User: The target is the tRNA threonylcarbamoyladenosine biosynthesis protein TsaB, from Pseudomonadota.

Target sequence: MKILSLDVSGNYSSISMLNDDEVNTFTQTHDRKDRPDWDKLFSSIGFDSTKDFDNLDGMAFARGPGSYTALRITASFLKAIAEVKKLPLIAISNLESIAHEASNWIDKIETKIYVAIEADTNESYFCSYQKNDHQLNPISAEGLLQMEELSDLLNKDDCYFAGTGWPKAVENNPQFLSQALGSAEPIATIAKTRLETGEIFLPENANPVYLKTPDYKKS

Starting minibinder: MKIVAEEDDDEDYIRVLIDTEEGKIEFSFIDKNDGSAFRIEFDRKNNKVELDFANDEFRNEKRFFVRFFEGSGLLTDEIIEALKRLV

Modelled complex:
Amino acid sequence: MKILSLDVSGNYSSISMLNDDEVNTFTQTHDRKDRPDWDKLFSSIGFDSTKDFDNLDGMAFARGPGSYTALRITASFLKAIAEVKKLPLIAISNLESIAHEASNWIDKIETKIYVAIEADTNESYFCSYQKNDHQLNPISAEGLLQMEELSDLLNKDDCYFAGTGWPKAVENNPQFLSQALGSAEPIATIAKTRLETGEIFLPENANPVYLKTPDYKKS
Amino acid sequence: MKIVAEEDDDEDYIRVLIDTEEGKIEFSFIDKNDGSAFRIEFDRKNNKVELDFANDEFRNEKRFFVRFFEGSGLLTDEIIEALKRLV
Repeated sequence: MKILSLDVSGNYSSISMLNDDEVNTFTQTHDRKDRPDWDKLFSSIGFDSTKDFDNLDGMAFARGPGSYTALRITASFLKAIAEVKKLPLIAISNLESIAHEASNWIDKIETKIYVAIEADTNESYFCSYQKNDHQLNPISAEGLLQMEELSDLLNKDDCYFAGTGWPKAVENNPQFLSQALGSAEPIATIAKTRLETGEIFLPENANPVYLKTPDYKKS
Repeated sequence: MKIVAEEDDDEDYIRVLIDTEEGKIEFSFIDKNDGSAFRIEFDRKNNKVELDFANDEFRNEKRFFVRFFEGSGLLTDEIIEALKRLV
């Protein structure tokens, strides 16, 4: 099964090509307002022409939360490609992606994972997940938490913390999984699992999610 | 004809329209904050190609889209050769 995935919802642009059990991932860091270098991303996985898309079984992208402009352009490109090439297209939460990556660092069969992604100075995008063996299920809706609420969560036992949206004190917390940084790789892995269920993923249903309305006017 | 993406709010305008039977592809984007924009239109029925870019910031998107649609089967060889000269 061949799956292409993209994650451009933060201060990085990441592409992954999953081919059965092998994965090739490239990540480039940049400012949050920058757009992906499409040529660099696709050349990193050996894509030099549009014919390379003919061999895919599906595509996926990180739907946010994150930078709205880059996400909208990415989603629109992939929807156009998926429509023309008649490919499944799967939109996957960045919070879920980080939780999935974090789970790989946890030996416990049953525990909780709290994920936060930086949104603004005093708030982060947040979701919590119940880990049961190899399965993750959200416990909460995706939303925004204030930094004070995030700080209070750091006092909890029998759980783990992941993502860039925590107060600095998290760096010294032994429950913090610092290796779960986010990339296109967990996106491809989750997408493979979903496609293997036989579920149908129409491009028209693969949409970004906006947890905070952008401030287009500063006055 | 199918609109596969459409957003029009205070920040952005995006519209992607695809008609595989007519061979029409349109991708329009405007960043309403700084006015940067691109528009890509292929129309096989009318033998039309249009590539409009407000600045060089969309150079990578331009190159990527042209290469992608070359393999789509929606364009004639004449249009493909014209696109290579424009990119």

All structures and binding effects discussed here are predicted by computation rather than measured in a laboratory.

What do Ala5Val and Phe64Asp do to the binder?

Expert: This mutant is predicted to bind far more weakly, so the starting design remains the current lead. Ala5, in the binder's first strand, rests against target Ser76 and Lys79, while Phe64, in its first helix, meets target Trp38 and Phe42. The mutant cannot be placed reliably, but putting a carboxylate against those aromatic rings is a likely cost.

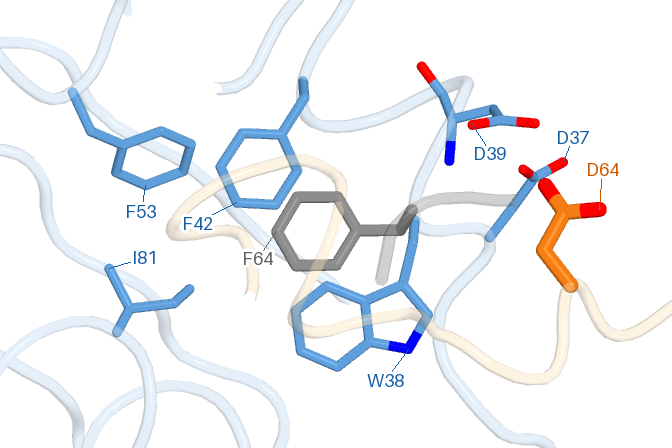
Phe64Asp overlaid on the earlier pose, with the old side chain gray, the new one orange and target residues, including Trp38 and Phe42, blue. Each close-up shows one of several predicted models, with close polar atoms joined by dashes; the text follows the consensus of the predictions, so the two can differ.

User: What about Val16Ser, Phe27Gln and Asn33Tyr?

Expert: They are disfavored by the calculation. Val16, in the second strand, contacts target Ser76 and Ala80, and Phe27, in the third, meets target Phe77. The binder's loop residue Asn33 has no stable partner. The new pose is uncertain, though serine and glutamine probably cover this largely nonpolar surface poorly.

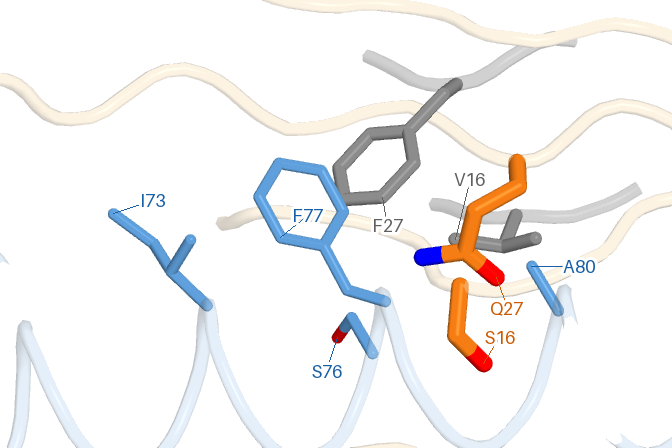
Phe27Gln and Val16Ser overlaid on the earlier pose, near target Ser76, Phe77 and Ala80.

User: How do Ala5Gly and Glu61Lys fare?

Expert: Predicted affinity is much lower, and no dependable pose emerges. The binder's helical Glu61 forms a salt bridge with target Arg35 and leans on Trp38, so lysine could turn attraction into repulsion. Glycine also removes the methyl group beside target Ser76 and Lys79 and may loosen the strand.

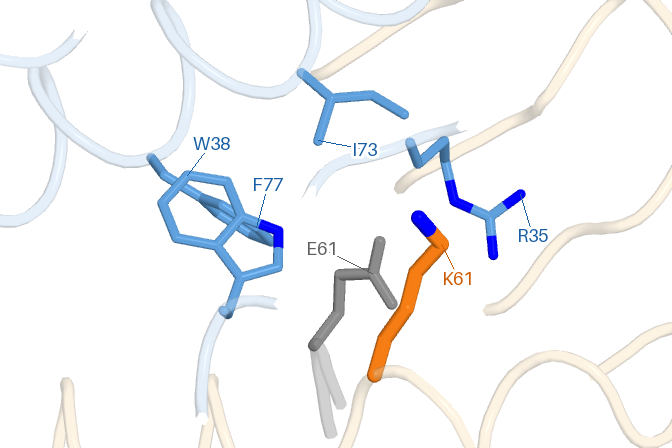
Glu61Lys overlaid on the earlier pose, near target Arg35 and Trp38.

User: And Glu7Ala with Glu70Val?

Expert: The pair comes out far behind in the prediction. Glu7, in the first strand, hydrogen-bonds to target Tyr210, whereas the binder's helical Glu70 only grazes target Thr50. An alanine side chain cannot make that bond, which may contribute, but the mutant's contacts are unresolved.

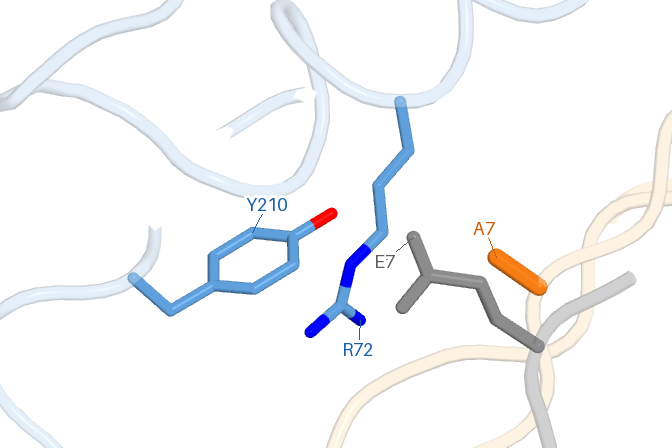
Glu7Ala with target Arg72 and Tyr210.

User: What happens with Ala5Pro, Phe68Ile and Phe69Ala?

Expert: The calculation strongly disfavors them and leaves the pose in doubt. On the binder's helix, Phe68 lies against target Thr50 and Ile81, and Phe69 brushes Thr50. Losing both rings reduces the nonpolar surface, while proline, lacking a backbone NH, may distort the first strand. Either could explain the result.

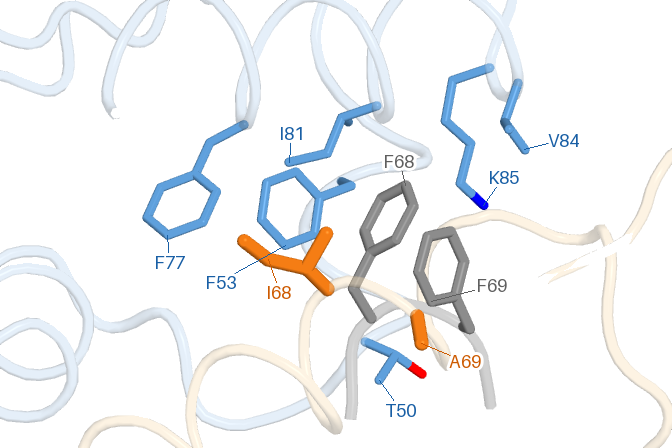
Phe68Ile and Phe69Ala with target Thr50, Phe53 and Ile81.

User: What about Arg67Lys and Phe68Met?

Expert: Predicted affinity is essentially unchanged, and the current lead stays. Lysine preserves the helix's salt bridge to target Asp39 but loses arginine's hydrogen bond to the target's Asp48 backbone. Methionine exchanges contacts with target Thr50 and Ile81 for Phe53. Keeping the positive charge and a sizeable nonpolar side chain seems sufficient here.

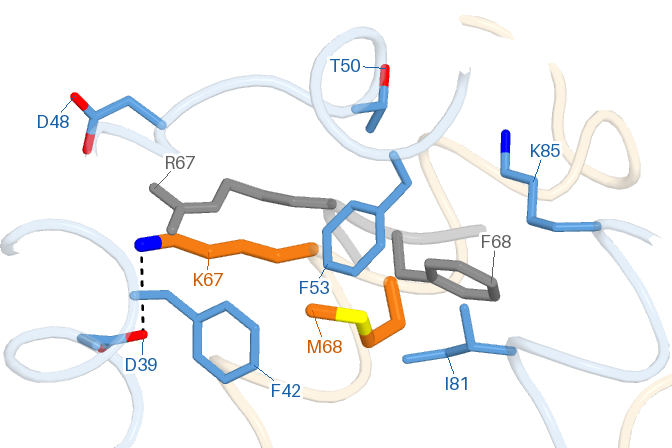
Phe68Met and Arg67Lys with target Asp39, Thr50 and Phe53.

User: How do Phe29Leu and Asp31Thr compare?

Expert: They fall far behind in the prediction. Both sit in the third strand, where Phe29 presses on target Ile73 and Asp31 hardly reaches target Thr69. Leucine may cover Ile73 less fully than a flat ring, but without a trustworthy pose the size of the loss is unexplained.

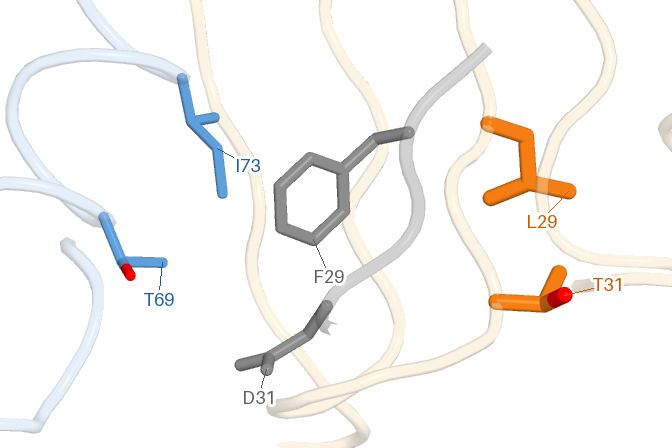
Phe29Leu and Asp31Thr overlaid on the earlier pose, near target Thr69 and Ile73.

User: And Glu7Asp with Phe58Arg?

Expert: This mutant is predicted to bind much more weakly, with no settled placement. Aspartate keeps Glu7's charge but may be too short to reach target Tyr210. The binder's loop residue Phe58 lies against target Arg35, so arginine there could replace favorable packing with charge repulsion.

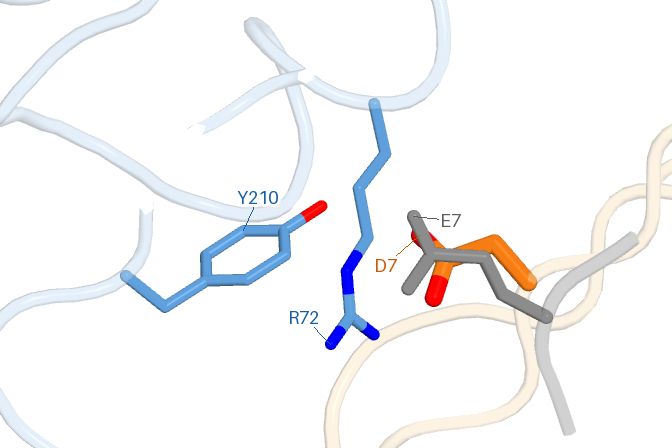
Glu7Asp overlaid on the earlier pose, near target Arg72 and Tyr210.

User: What do Asp9Gln and Asn33Trp do?

Expert: They lower predicted affinity. Both are in binder loops, where Asp9 pairs with target Arg72 and Asn33 makes no lasting contact. The new geometry is uncertain, but neutral glutamine cannot form that salt bridge, a plausible source of the loss.

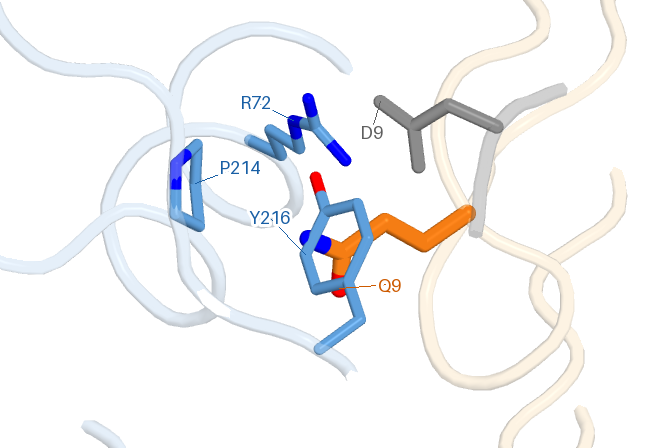
Asp9Gln overlaid on the earlier pose, near target Arg72, Pro214 and Tyr216.

User: What about Asp10Ser, Arg67Ile and Phe68Ala?

Expert: The combination is heavily disfavored by the calculation and has no reliable pose. The binder's loop residue Asp10 lacks a steady partner, so the helix mutations are likelier causes. Isoleucine cannot pair with target Asp39, and alanine removes the ring that covers target Thr50 and Ile81.

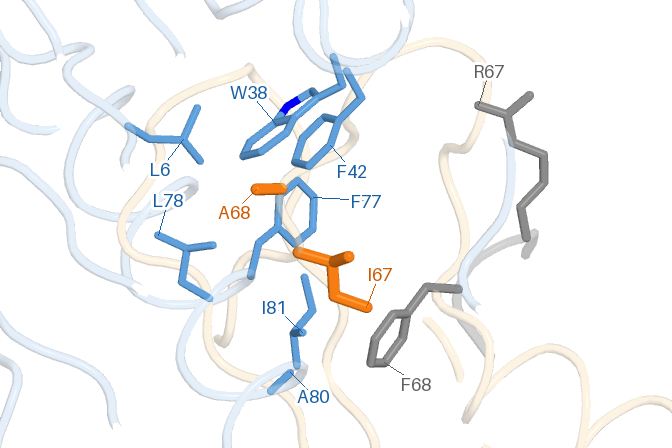
Phe68Ala and Arg67Ile overlaid on the earlier pose, near target Phe42, Phe77 and Ile81.

User: How do Met1Glu and Ser72Ala fare?

Expert: This mutant comes out ahead in the prediction and becomes the current lead. Binder position 1 has no stable target contact before or after, and position 72, in the helix, still only skims target Val84 and Lys85. Elsewhere, binder Asn60 gains a hydrogen bond to the target's Trp38 backbone, while binder Gly71 loses its bond to target Thr50. Alanine may steady the helix, but the contacts offer no clear explanation.

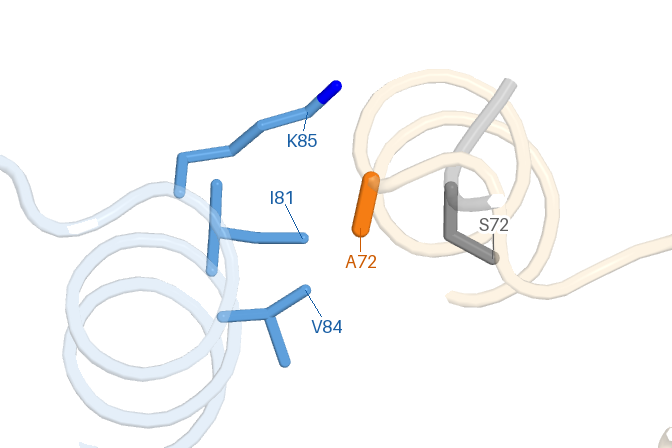
Ser72Ala with target Ile81, Val84 and Lys85.

User: What happens on adding Glu11Lys, Lys62Leu and Phe68Met?

Expert: Predicted affinity is higher, and all three are carried forward. In the current lead, Phe68 contacts target Phe53 and Ile81. Methionine reaches target Phe47, Ser49, Phe53 and Phe77, perhaps because its flexible chain fits between the rings. The binder's Lys11, in a loop, only grazes target Tyr68 and Arg72, and its helical Leu62 has no steady partner. Since Phe68Met brings no gain alongside Arg67Lys earlier, it cannot be given sole credit.

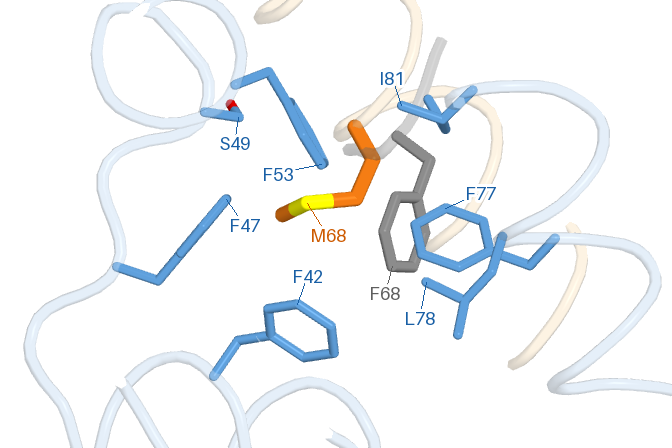
Phe68Met with target Phe47, Ser49, Phe53 and Phe77.

User: And Glu61Lys with Gly71Leu?

Expert: The pair is predicted to bind far more weakly than the current lead. Binder Glu61 bridges to target Arg35, hydrogen-bonds to Trp38 and touches Ile73, whereas lysine retains only a glancing contact with Arg35. Leu71 extends from the helix to target Phe42, Asp48 and Phe53, which glycine does not engage. The charge reversal looks the likelier cause.

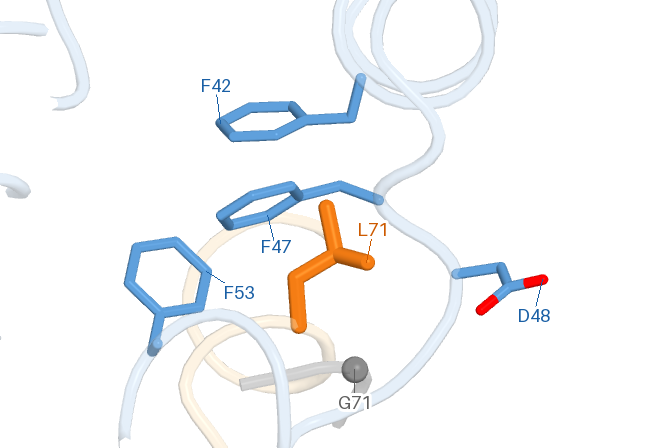
Gly71Leu with target Phe42, Asp48 and Phe53, the old binder overlaid on the new pose.

User: What about Phe64Leu and Arg67Asn?

Expert: They come out behind in the prediction. Leucine still meets target Trp38 and Phe42 but no longer reaches Phe77. Asparagine, shorter than arginine and uncharged, gives up the salt bridge to target Asp39. Both losses may loosen the helix's hold.

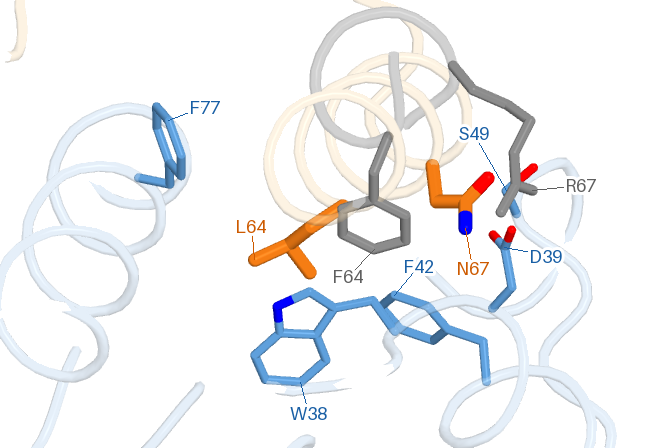
Phe64Leu and Arg67Asn with target Trp38, Asp39, Phe42 and Phe77.

User: How do Ile18Arg, Phe58Tyr and Met68Val compare?

Expert: Their predicted affinity is lower. In the second strand, arginine keeps Ile18's contacts with target Glu83 and Val84 but loses Ala80. Tyrosine, like Phe58, sits against target Arg35 and Ile73. Valine trades target Phe47 and Ser49 for Thr50 and Ile81. Arginine's charge near nonpolar residues or valine's weak helix preference could be responsible.

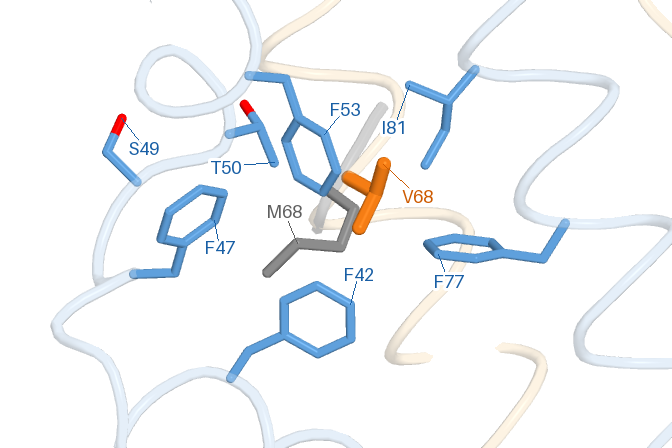
Met68Val with target Phe47, Thr50, Phe53, Phe77 and Ile81.

User: What do Arg67Lys and Gly71Leu do?

Expert: This mutant is favored by the calculation and becomes the current lead. Lysine keeps the salt bridge to target Asp39 and also lies along Trp38 and Phe42. Where glycine merely brushes target Ser49 and Thr50, leucine nestles against Phe42, Phe47, Asp48 and Ser49. Burying more nonpolar surface plausibly helps, although neither mutation is isolated. The result also suggests that Glu61Lys is the liability in the earlier Gly71Leu mutant.

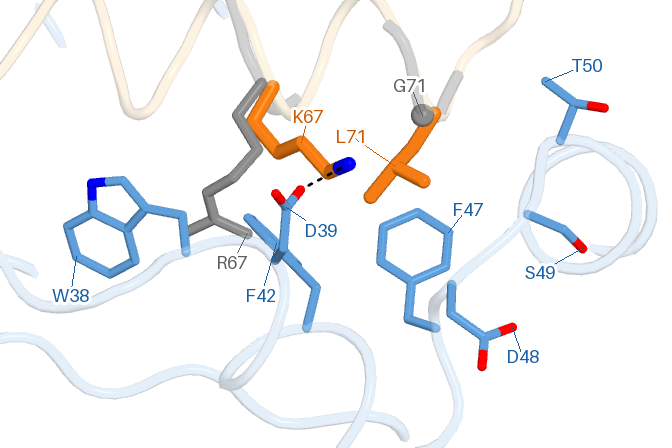
Gly71Leu and Arg67Lys with target Asp39, Phe42 and Phe47, the old binder overlaid on the new pose.

User: And Ile14Val, Phe27Met and Glu61Lys?

Expert: Predicted affinity drops sharply. Shortening Ile14, in the second strand, shifts its contacts from target Arg72 and Ser76 to Ile73. Methionine keeps Phe27's contact with target Phe77 but loses Ser76 and Ala80. Lys61 just grazes target Thr69 and Ile73, but Glu61 has no stable partner in the current lead, so a broken salt bridge there is not the explanation. Poorer strand packing may contribute.

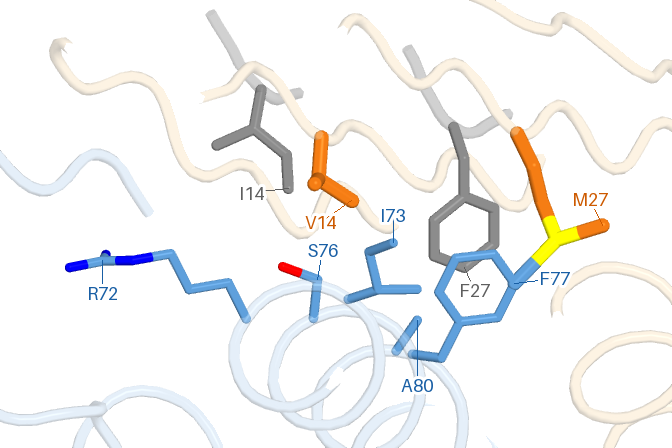
Phe27Met and Ile14Val with target Arg72, Ile73, Ser76, Phe77 and Ala80.

User: What about Ile3Ala and Asn60Ser?

Expert: The calculation disfavors them, so the current lead stands. Unlike Ile3, alanine in the first strand contacts target Ala80 and Glu83, and serine in the helix settles against target Arg35, which Asn60 only skims. However, binder Lys2 loses its salt bridge to target Glu83, and binder Val4 loses contact with target Lys79. The binder may shift at a cost that outweighs the new contacts.

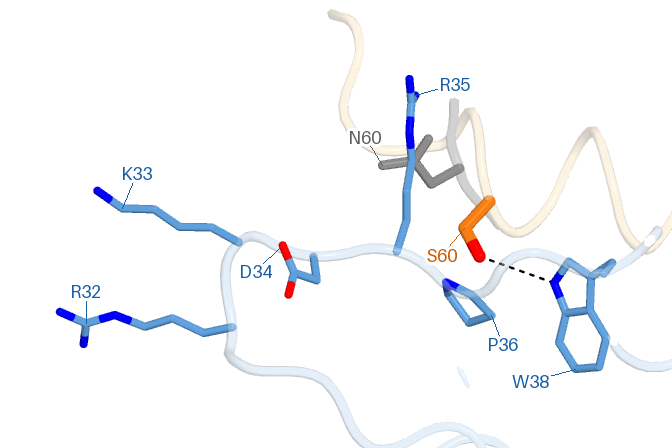
Asn60Ser with target Arg32, Asp34, Arg35 and Trp38.

User: Which design is best overall?

Expert: It is the current lead, carrying Met1Glu, Glu11Lys, Lys62Leu, Arg67Lys, Phe68Met, Gly71Leu and Ser72Ala. It is predicted to bind far more tightly than the starting design, with a confidently modelled interface.

Final sequence: EKIVAEEDDDKDYIRVLIDTEEGKIEFSFIDKNDGSAFRIEFDRKNNKVELDFANDEFRNELRFFVKMFELAGLLTDEIIEALKRLV

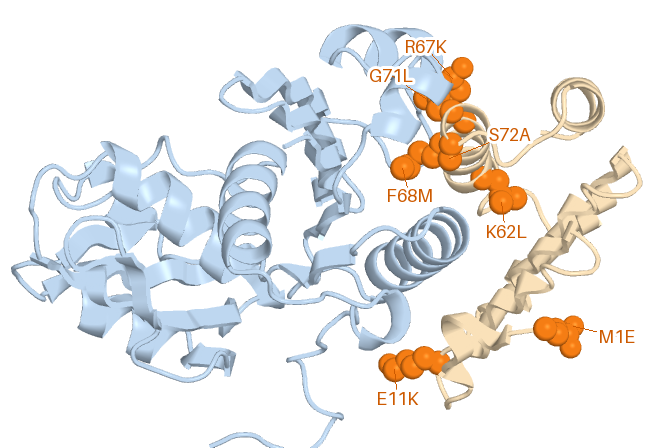
The final complex, with the target pale blue, the binder pale orange and side chains that differ from the start as orange spheres.

User: What does this target want from a binder?

Expert: The predictions favor a helix bearing large nonpolar side chains. Binder Phe64, Phe65, Met68, Phe69 and Leu71 cover a surface that includes target Leu6, Trp38, Phe42, Phe47, Phe77 and Ile81. Binder position 67 suits a positive charge facing target Asp39, and position 68 accepts methionine or phenylalanine.

On the strands, the predictions favor keeping aliphatic Ile14, Val16 and Ile18 and aromatic Phe27 and Phe29 against the target helix running from Thr69 to Val84. Complementary charges border this patch: binder Glu7, Asp9 and Asp12 pair with target Arg72, and binder Lys2 with target Glu83 and Glu204.

They disfavor mutants that make the strand contacts smaller or more polar, shrink binder positions 64 or 68, remove the charge at 7, 9 or 67, or put a positive charge at 58 or 61. Mutants altering Ala5 or shortening Glu7 also fall behind. Because every mutant combines mutations, these preferences at individual positions remain inferences.